Scientist: The target is a YlmC/YmxH family sporulation protein from Bacillota, possibly just one domain of it. Target sequence: MRICSVNELKNKEVINLCDGSRLGYVSDIEIDLDCGSVISLLVPGDARLFSFGKCELIRVLWCDIERIGDDVILVRKQLPSGELNGDNRNKR
The binder is a nanobody of 118 residues. Starting sequence: QVQLVESGGGLVQAGGSLRLSCAASRSISSNVIVGWYRQAPGKQRELVADINPGGKINYADSVKGRFTIARDNAKNTAYLQMNSLKPEDTAVYYCNAIDLDGDYDSLWGQGTQVTVSS

Predicted starting complex, target first:
Amino acid sequence: MRICSVNELKNKEVINLCDGSRLGYVSDIEIDLDCGSVISLLVPGDARLFSFGKCELIRVLWCDIERIGDDVILVRKQLPSGELNGDNRNKR
Amino acid sequence: QVQLVESGGGLVQAGGSLRLSCAASRSISSNVIVGWYRQAPGKQRELVADINPGGKINYADSVKGRFTIARDNAKNTAYLQMNSLKPEDTAVYYCNAIDLDGDYDSLWGQGTQVTVSS
């Protein structure tokens, strides 16, 4: 059994294996209050696309998680993307 | 500082084969997920195949049965065998390594061009 505090979870960087991109760090989690299960991880979106009071959050469902490592969380999340590569912001 | 170097790309006719290699410049942890990604002009980068430390392999649906990923930890090298190549496989292929231990970063190679002519 592996145990991870919320603080520890928030120090891990999320990497999407579907395209190899770095999504960022966990900022929040969603919990099913009826059973105590974690439903999702929340990762902040690109902050330059938002202004005061609103930040697009990327929801990563628990079932999207491939592996939770010491410093990274690997997920397989299908993100909406066009056929054109409009952004090449890689976190290499 | 570790570097990844891809090799084995080139021009090949449809139905042909190529083998890509990804060599690390020095020894890396065995607790690493290694992946091959590709990006065609005007398209998003996509996973081709990856292999985790336990040897579990994931393939993109578009390459299943045609491509095989392998790793040789003793040589710090990963391979992508590409058979039955199609023009839609034309892309720059990138090697990626993600260390699941310590304070590492995700490592990317420079990419190698694969062009499949009809």
């Amino acid at each position: 059994m592996r145990i991870c505090s919320v603080n520890e979870l928030k120090n891990k960087e999320v990497i999407n294996l579907c395209d190899g991109s770095r999504l960022g760090y966990v900022s929040d989690i969603e919990i099913d209050l009826d059973c105590g299960s974690v439903i999702s991880l929340l990762v902040p979106g690109d902050a330059r696309l938002f202004s005061f009071g609103k930040c697009e959050l990327i929801r990563v469902l628990w079932c999207d998680i491939e592996r939770i490592g010491d410093d990274v969380i690997l997920v397989r999340k299908q993100l909406p993307s066009g056929e054109l590569n409009g952004d090449n912001r890689n976190k290499r | 500082q570790v570097q990844l170097v891809e090799s084995g790309g080139g021009l090949v006719q449809a139905g042909g084969s190529l083998r890509l290699s990804c060599a690390a410049s020095r020894s890396i942890s065995s607790n690493v997920i290694v992946g091959w990604y590709r990006q065609a002009p005007g398209k998003q980068r996509e996973l081709v195949a990856d292999i985790n430390p336990g040897g579990k392999i994931n393939y993109a649906d578009s390459v299943k049965g045609r491509f095989t990923i392998a790793r040789d930890n003793a040589k710090n090298t990963a391979y992508l065998q590409m058979n039955s190549l199609k023009p839609e496989d034309t892309a720059v292929y990138y090697c990626n390594a993600i260390d699941l231990d310590g304070d590492y970063d995700s490592l990317w190679g420079q990419g190698t061009q694969v062009t499949v002519s009809s």
Where does it sit, and what holds it there?

Colleague: Residues are numbered sequentially along each chain. The site mixes greasy target residues (I15, L17, V72, L74) with charged ones (E13, R22, E66, R67, D70, D71, R76). On the binder, I33 in CDR1 lies against the target's L17. In CDR2, D50 forms a salt bridge with the target's R76, and N58 rests on that same arginine. In CDR3, I98 and L100 cover the target's L74, with I98 also on I15 and L100 on R67; Y104 touches V72 and D105 pairs with R22. Framework residues Y37, R45, L47 and W108 line the target's L17 to G20 stretch. All of this, structures and outcomes alike, comes from computer models; nothing has been tested at the bench.

Scientist: Start with N58Q in CDR2 plus G102E in CDR3. Does this design make the binder stickier to the target?

Colleague: No, it is predicted to be less sticky. Q58 still rests on the target's R76, as N58 did, and E102 stays at the edge of the target's D71, as G102 did. One plausible cause is the new negative charge near that aspartate, but the two replacements aren't separated. The parent sequence stays.

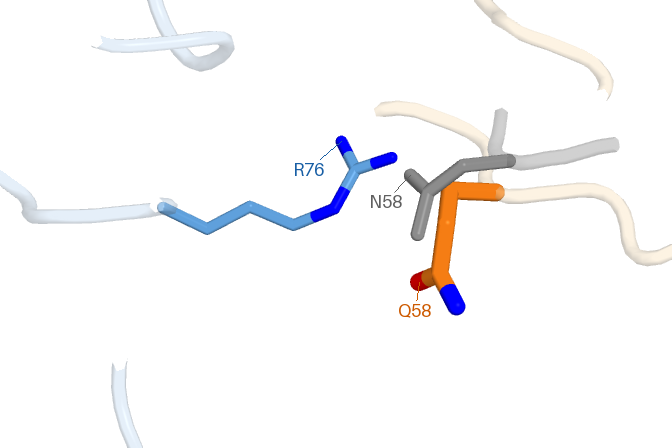
Close-up of N58Q with the target's R76; the old side chain is gray, the new one orange and the target's residues blue. Throughout, dashed lines are the polar contacts of just the one model drawn; a bond that most other predictions lack is treated as absent in the text.

Scientist: Next, I98T with D101G, both in CDR3. Does the pair strengthen how the binder holds onto the target?

Colleague: No, predicted binding stays roughly where it was. I98 covers the target's I15 and L74, while the smaller, more polar T98 only grazes them. G101 makes as little contact as D101 did. L100 gains a backbone-to-backbone hydrogen bond with the target's D70, which perhaps offsets the thinner greasy contact. The parent sequence is unchanged.

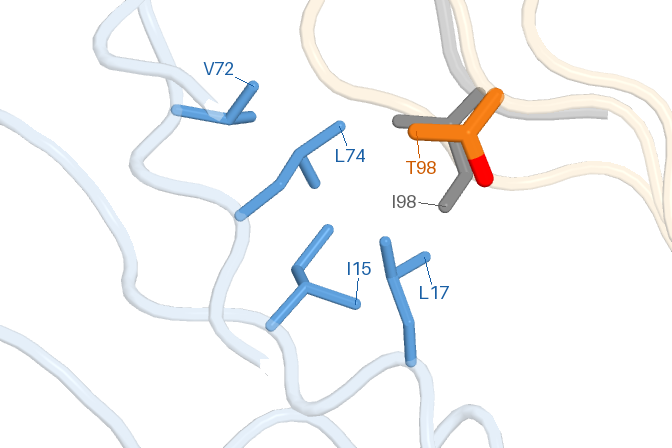
Close-up of I98T with the target's I15, L17, V72 and L74.

Scientist: Now N58Y together with D101R. Would one anticipate this design to bind the target less well than the parent sequence?

Colleague: Yes, the model predicts much weaker binding. It can't place this design reliably on the target, so there are no new contacts to read. What is at stake is N58's contact with the target's R76 and D101's faint touch on D71. Neither replacement can be singled out, and the contacts don't explain the size of the drop. The parent sequence stays.

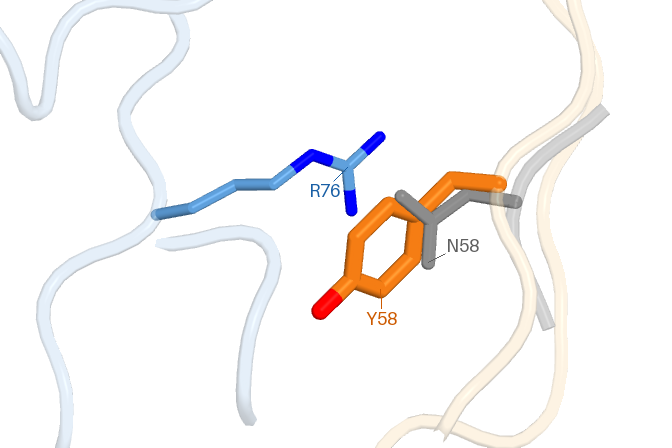
Close-up of N58Y with the target's R76.

Scientist: Take D103R, a charge reversal in CDR3. In what direction, if any, would it move binding to the target?

Colleague: No direction; it is predicted to stay put. D103 only skims the target's D71, and R103 finds no lasting contact at all. An arginine near an aspartate might look promising, but here no pairing forms, so little is lost or won. The parent sequence is kept.

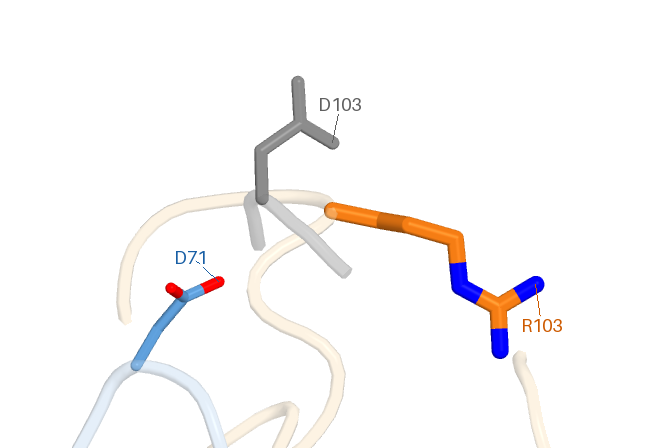
Close-up of D103R with the target's D71.

Scientist: Summarise the binding consequence of G102A, alone this time.

Colleague: Unaltered binding, by prediction. A102 brushes the target's D71 just as G102 does. One small, uncharged methyl group probably changes too little to matter. The parent sequence carries on as it was.

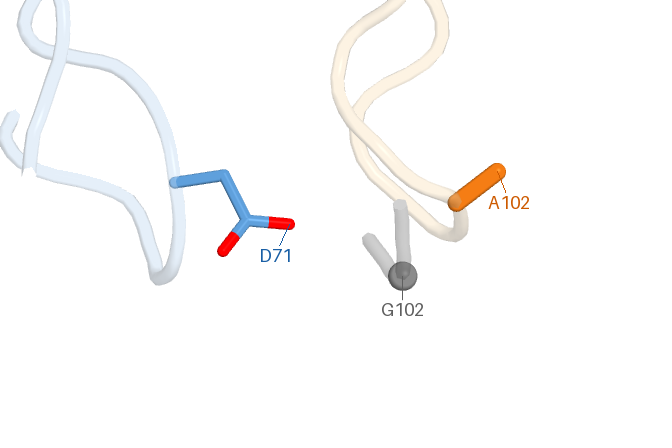
Close-up of G102A with the target's D71.

Scientist: D50 holds the salt bridge. Does D50N make this binder stickier to the target?

Colleague: No, far less sticky, according to the model. D50 pairs its negative charge with the target's R76. Asparagine is close in size but neutral, so it can't form that salt bridge, and the design no longer settles into a dependable pose. As this is a single replacement, the inference is fairly clean: the charge matters here. The parent sequence stays.

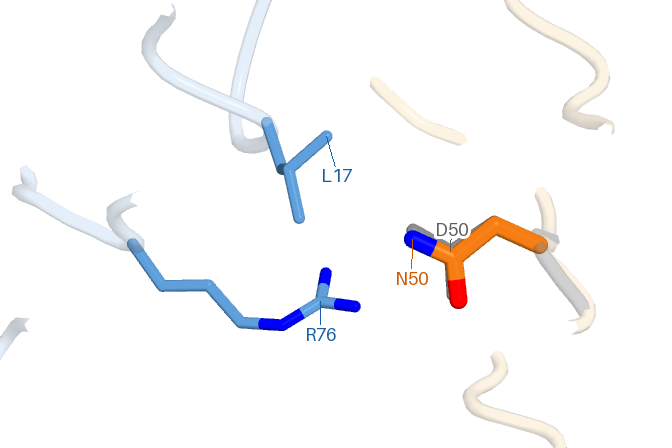
Close-up of D50N, laid onto the earlier design's pose, with the target's L17 and R76.

Scientist: Back to CDR3, with I98V. Does it strengthen how the binder holds onto the target?

Colleague: No, binding is expected to stay roughly level. V98 keeps its contact with the target's I15 but gives up L74, being one carbon shorter. L100 meanwhile picks up the target's V72, which may make good the loss. The parent sequence stands.

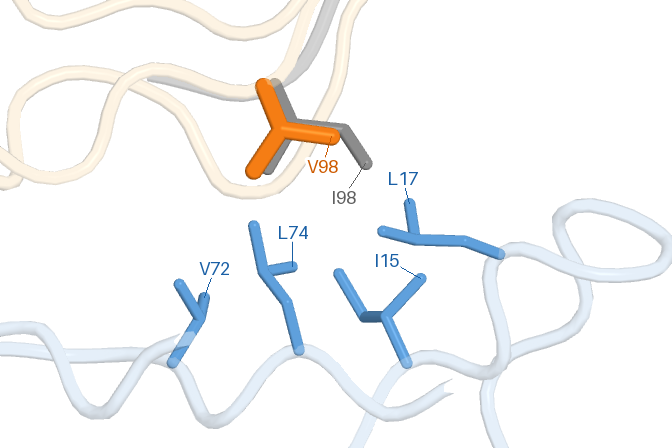
Close-up of I98V with the target's I15, L17, V72 and L74.

Scientist: What about D50N again, now with G102L? Would one anticipate this design to bind less well than the parent sequence?

Colleague: Yes, the predicted binding is much weaker. Again the model finds no trustworthy pose. D50N alone is already predicted to do this much harm, by removing the charge that meets the target's R76, so the design says little about L102 beyond the fact that it doesn't rescue the loss. The parent sequence stays.

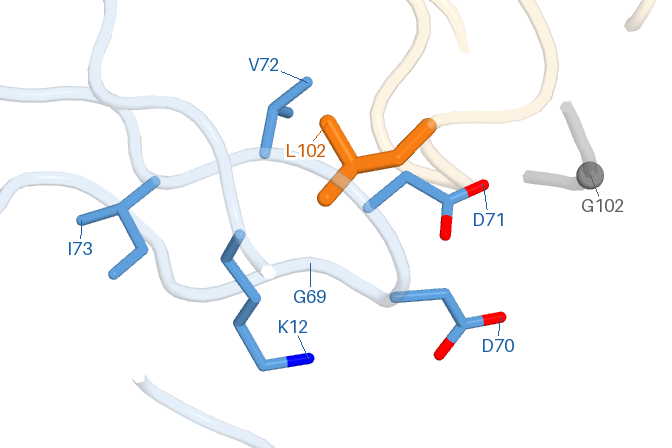
Close-up of G102L, laid onto the earlier design's pose, with the target's K12, G69, D70, D71, V72 and I73.

Scientist: L100I swaps one greasy CDR3 side chain for another of equal size. In what direction, if any, would it move binding?

Colleague: Upward, in the prediction. I100 rests on the target's R67 and L74, just as L100 did. The new feature is next door: D101 now forms a salt bridge with the target's R67. The branched side chain may favor a loop shape that allows this, though that is only an inference. L100I is carried forward into the parent sequence.

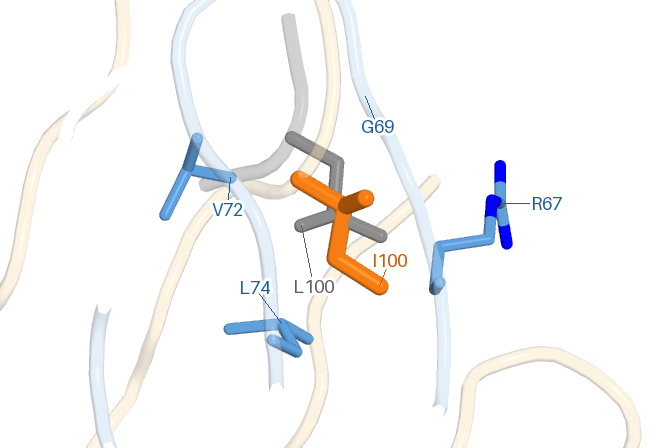
Close-up of L100I with the target's R67, G69, V72 and L74.

Scientist: On that new parent sequence, try D50E with G102L. Summarise the binding consequence.

Colleague: Strongly reduced binding, by prediction, with no reliable pose. Glutamate keeps the negative charge that D50 offers the target's R76 but is longer, so charge alone may not be enough at this position. L102 came along too, and could share the blame. The parent sequence stays.

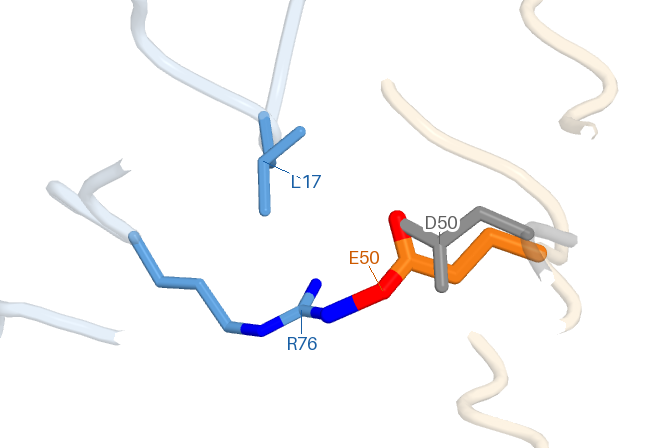
Close-up of D50E with the target's L17 and R76.

Scientist: I33Y in CDR1 and S106L in CDR3, together. Does this design make the binder stickier?

Colleague: Yes, stickier, the model predicts. I33 now only grazes the target's L17, L74 and R76. Y33 lies against L17, E66, R67 and L74 and adds a hydrogen bond to E66. S106 barely reaches I15, whereas L106 covers I15 and R22, with a backbone hydrogen bond to R22. The D101 salt bridge with R67 disappears, and I100 trades L74 for G69 and a backbone-to-backbone hydrogen bond with D70. The larger contacts probably outweigh the losses, but the two replacements can't be ranked. Both are carried forward.

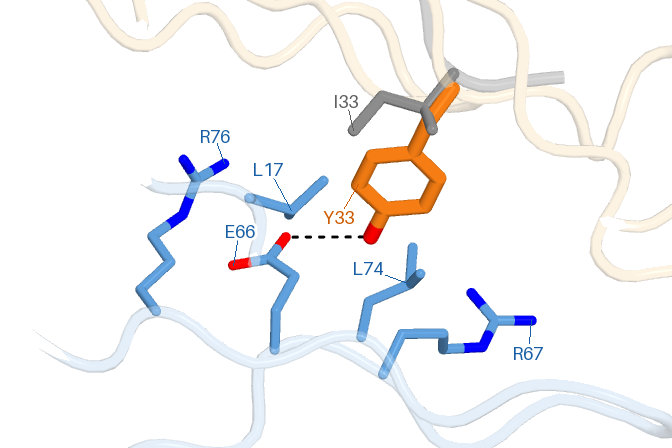
Close-up of I33Y with the target's L17, E66, R67, L74 and R76.

Scientist: Now Y33F with D50G. Does this pair strengthen how the binder holds onto the target?

Colleague: No, the hold is predicted to loosen. F33 lacks the tyrosine's hydroxyl; it loses the hydrogen bond to the target's E66 and touches only L17. G50 has no side chain to pair with R76. N52 and P53 do gain hydrogen bonds, to E66 and R67, evidently without making up the difference. The shares of the two replacements stay unknown. The parent sequence is kept.

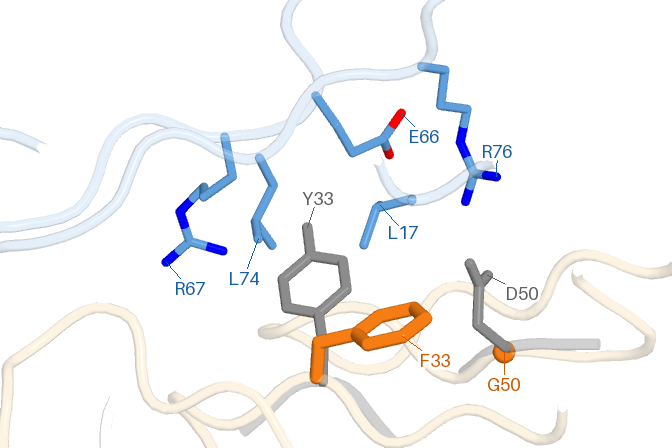
Close-up of Y33F and D50G with the target's L17, E66, R67, L74 and R76.

Scientist: G54E in CDR2, with G102A. Would one anticipate this design to bind less well than the parent sequence?

Colleague: No, comparable binding is predicted. G54 touches nothing, while E54 forms a salt bridge with the target's R67. A102 still only skims D70 and D71. The added salt bridge buys no predicted gain, perhaps because D103 now sits near the target's D71, negative beside negative. The parent sequence stays.

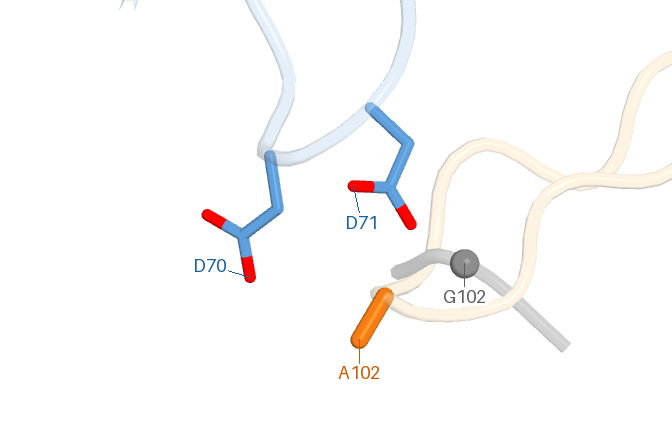
Close-up of G102A with the target's D70 and D71.

Scientist: V32T in CDR1 plus I100V in CDR3: in what direction, if any, would they move binding?

Colleague: None; it is expected to stay put. Neither V32 nor T32 has a steady target contact. V100 is a little smaller than I100 but still greasy: it keeps R67 and the backbone hydrogen bond with D70, and swaps G69 for V72 and L74. Similar chemistry in a similar place probably explains the tie. The parent sequence is unchanged.

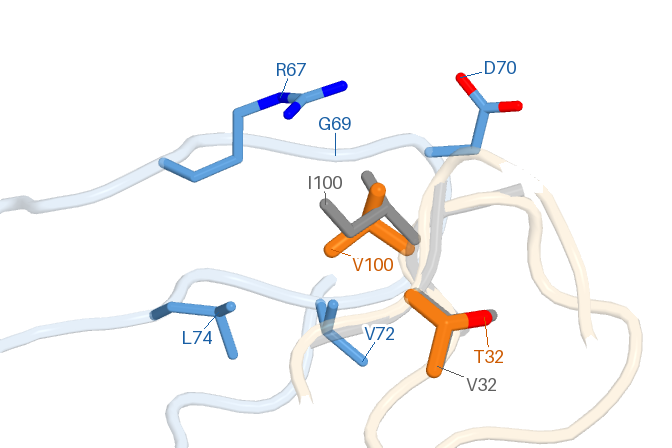
Close-up of I100V and V32T with the target's R67, G69, D70, V72 and L74.

Scientist: Position 58 again, with N58H on its own. Summarise the binding consequence.

Colleague: Unaltered binding, in the model. H58 rests on the target's R76 as N58 does, and I100 adds a contact with L74. The ring seems to fill the same role as the asparagine. The parent sequence stays.

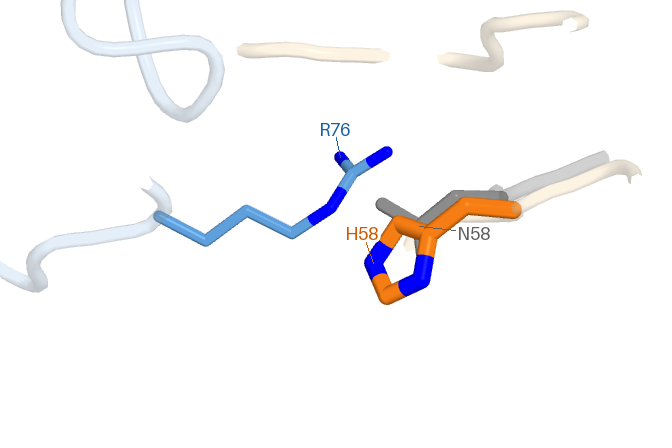
Close-up of N58H with the target's R76.

Scientist: Consider two arginines in CDR2, D50R and N52R. Does that design make the binder stickier?

Colleague: No, far less sticky, by prediction. R50 gives up the salt bridge with the target's R76 and turns to L17 instead. R52 does gain a salt bridge with E66, but it also sits close to R76, positive near positive. Contacts by Y33, L47 and N58 thin out too. Placing positive charge beside R76 is the likely problem, though the two replacements aren't separated. The parent sequence stays.

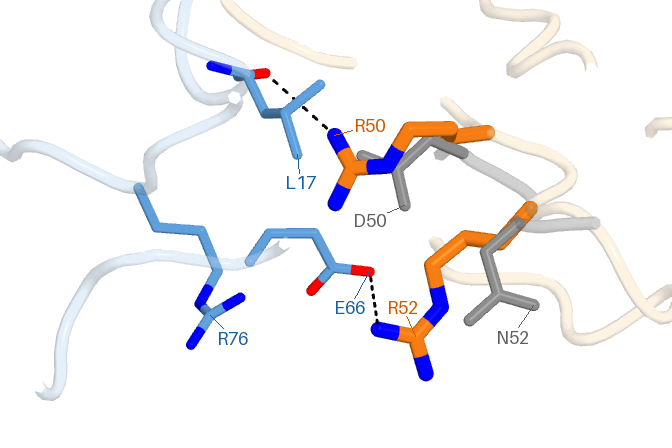
Close-up of D50R and N52R with the target's L17, E66 and R76.

Scientist: G102F with L106R, both in CDR3. Does this strengthen the hold on the target?

Colleague: No, the model predicts a much poorer hold. F102 makes no more of the target's D71 than G102 did. R106 still covers I15 and R22, but now sets a positive charge against R22's own. That repulsion is a reasonable suspect, with the bulky F102 not ruled out. The parent sequence is kept.

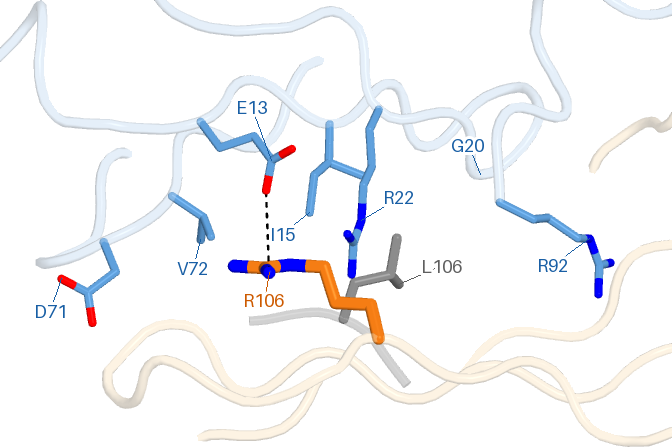
Close-up of L106R with the target's E13, I15, G20, R22, D71, V72 and R92.

Scientist: N96V, at the start of CDR3. Would one anticipate this design to bind less well than the parent sequence?

Colleague: Yes, it is predicted to bind less well. N96 only grazes the target's G20, and V96 loses even that. Y33 also loses its hydrogen bond to E66, while I100 gains contacts with D71 and L74. That missing hydrogen bond may contribute, but the contacts don't fully account for the result. The parent sequence stays.

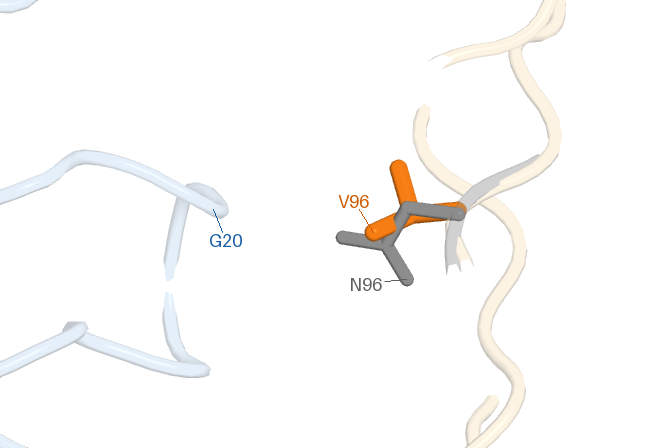
Close-up of N96V with the target's G20.

Scientist: And L106D, alone. In what direction, if any, would it move binding?

Colleague: Downward, the model predicts. D106 forms a salt bridge with the target's R22, but the greasy contact with I15 and the backbone hydrogen bond to R22 are gone. The new charge pair apparently doesn't repay what the leucine gave. The parent sequence stands.

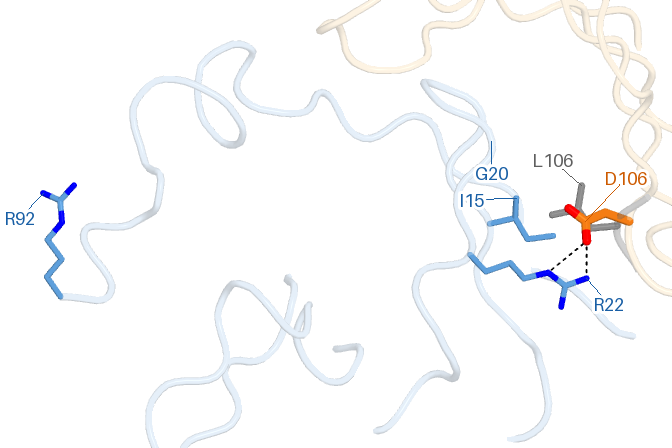
Close-up of L106D with the target's I15, G20, R22 and R92.

Scientist: So which design ends up best?

Colleague: The one carrying L100I, I33Y and S106L, predicted to bind far better than the starting nanobody. Final sequence: QVQLVESGGGLVQAGGSLRLSCAASRSISSNVYVGWYRQAPGKQRELVADINPGGKINYADSVKGRFTIARDNAKNTAYLQMNSLKPEDTAVYYCNAIDIDGDYDLLWGQGTQVTVSS

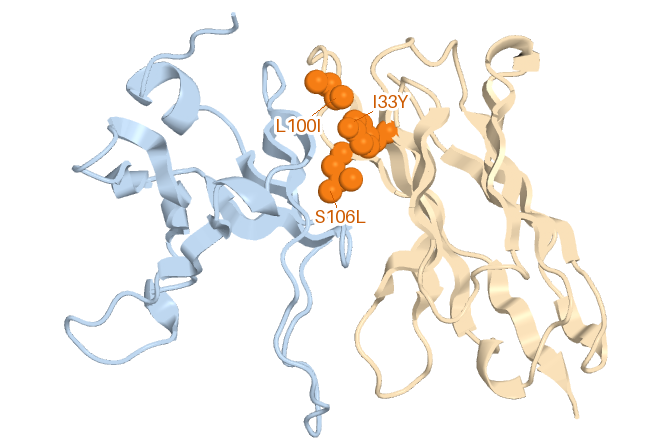
The whole final complex, with the target pale blue, the binder pale orange and the side chains that differ from the start as orange spheres.

Scientist: What does this target want from a binder, then?

Colleague: The predictions favor an aspartate at position 50, facing the target's R76. Every design that replaces it is predicted to fare worse, though only D50N tests it alone. They favor greasy side chains in CDR3: isoleucine at 100, with valine apparently tolerated; isoleucine or valine at 98; and leucine at 106, over the target's I15 and R22. Aspartate at 106 is predicted to be worse by itself, and arginine is predicted to be worse in company with G102F.

At 33, a tyrosine can combine ring contact with a hydrogen bond to the target's E66, but its predicted gain came together with S106L, so its own share is uncertain. Position 58 accepts asparagine or histidine against R76; glutamine and tyrosine appear only in pairs that the model ranks lower. Keep N96, and keep 102 small: alanine is predicted to be neutral, while larger residues were never tried alone.

Avoid positive charge facing R76 or R22, and don't count on an extra salt bridge to help: the ones gained by E54, R52 and D106 came with no predicted improvement. The framework contacts from Y37, R45, L47 and W108 run throughout, but no design varies them, so their importance remains an assumption.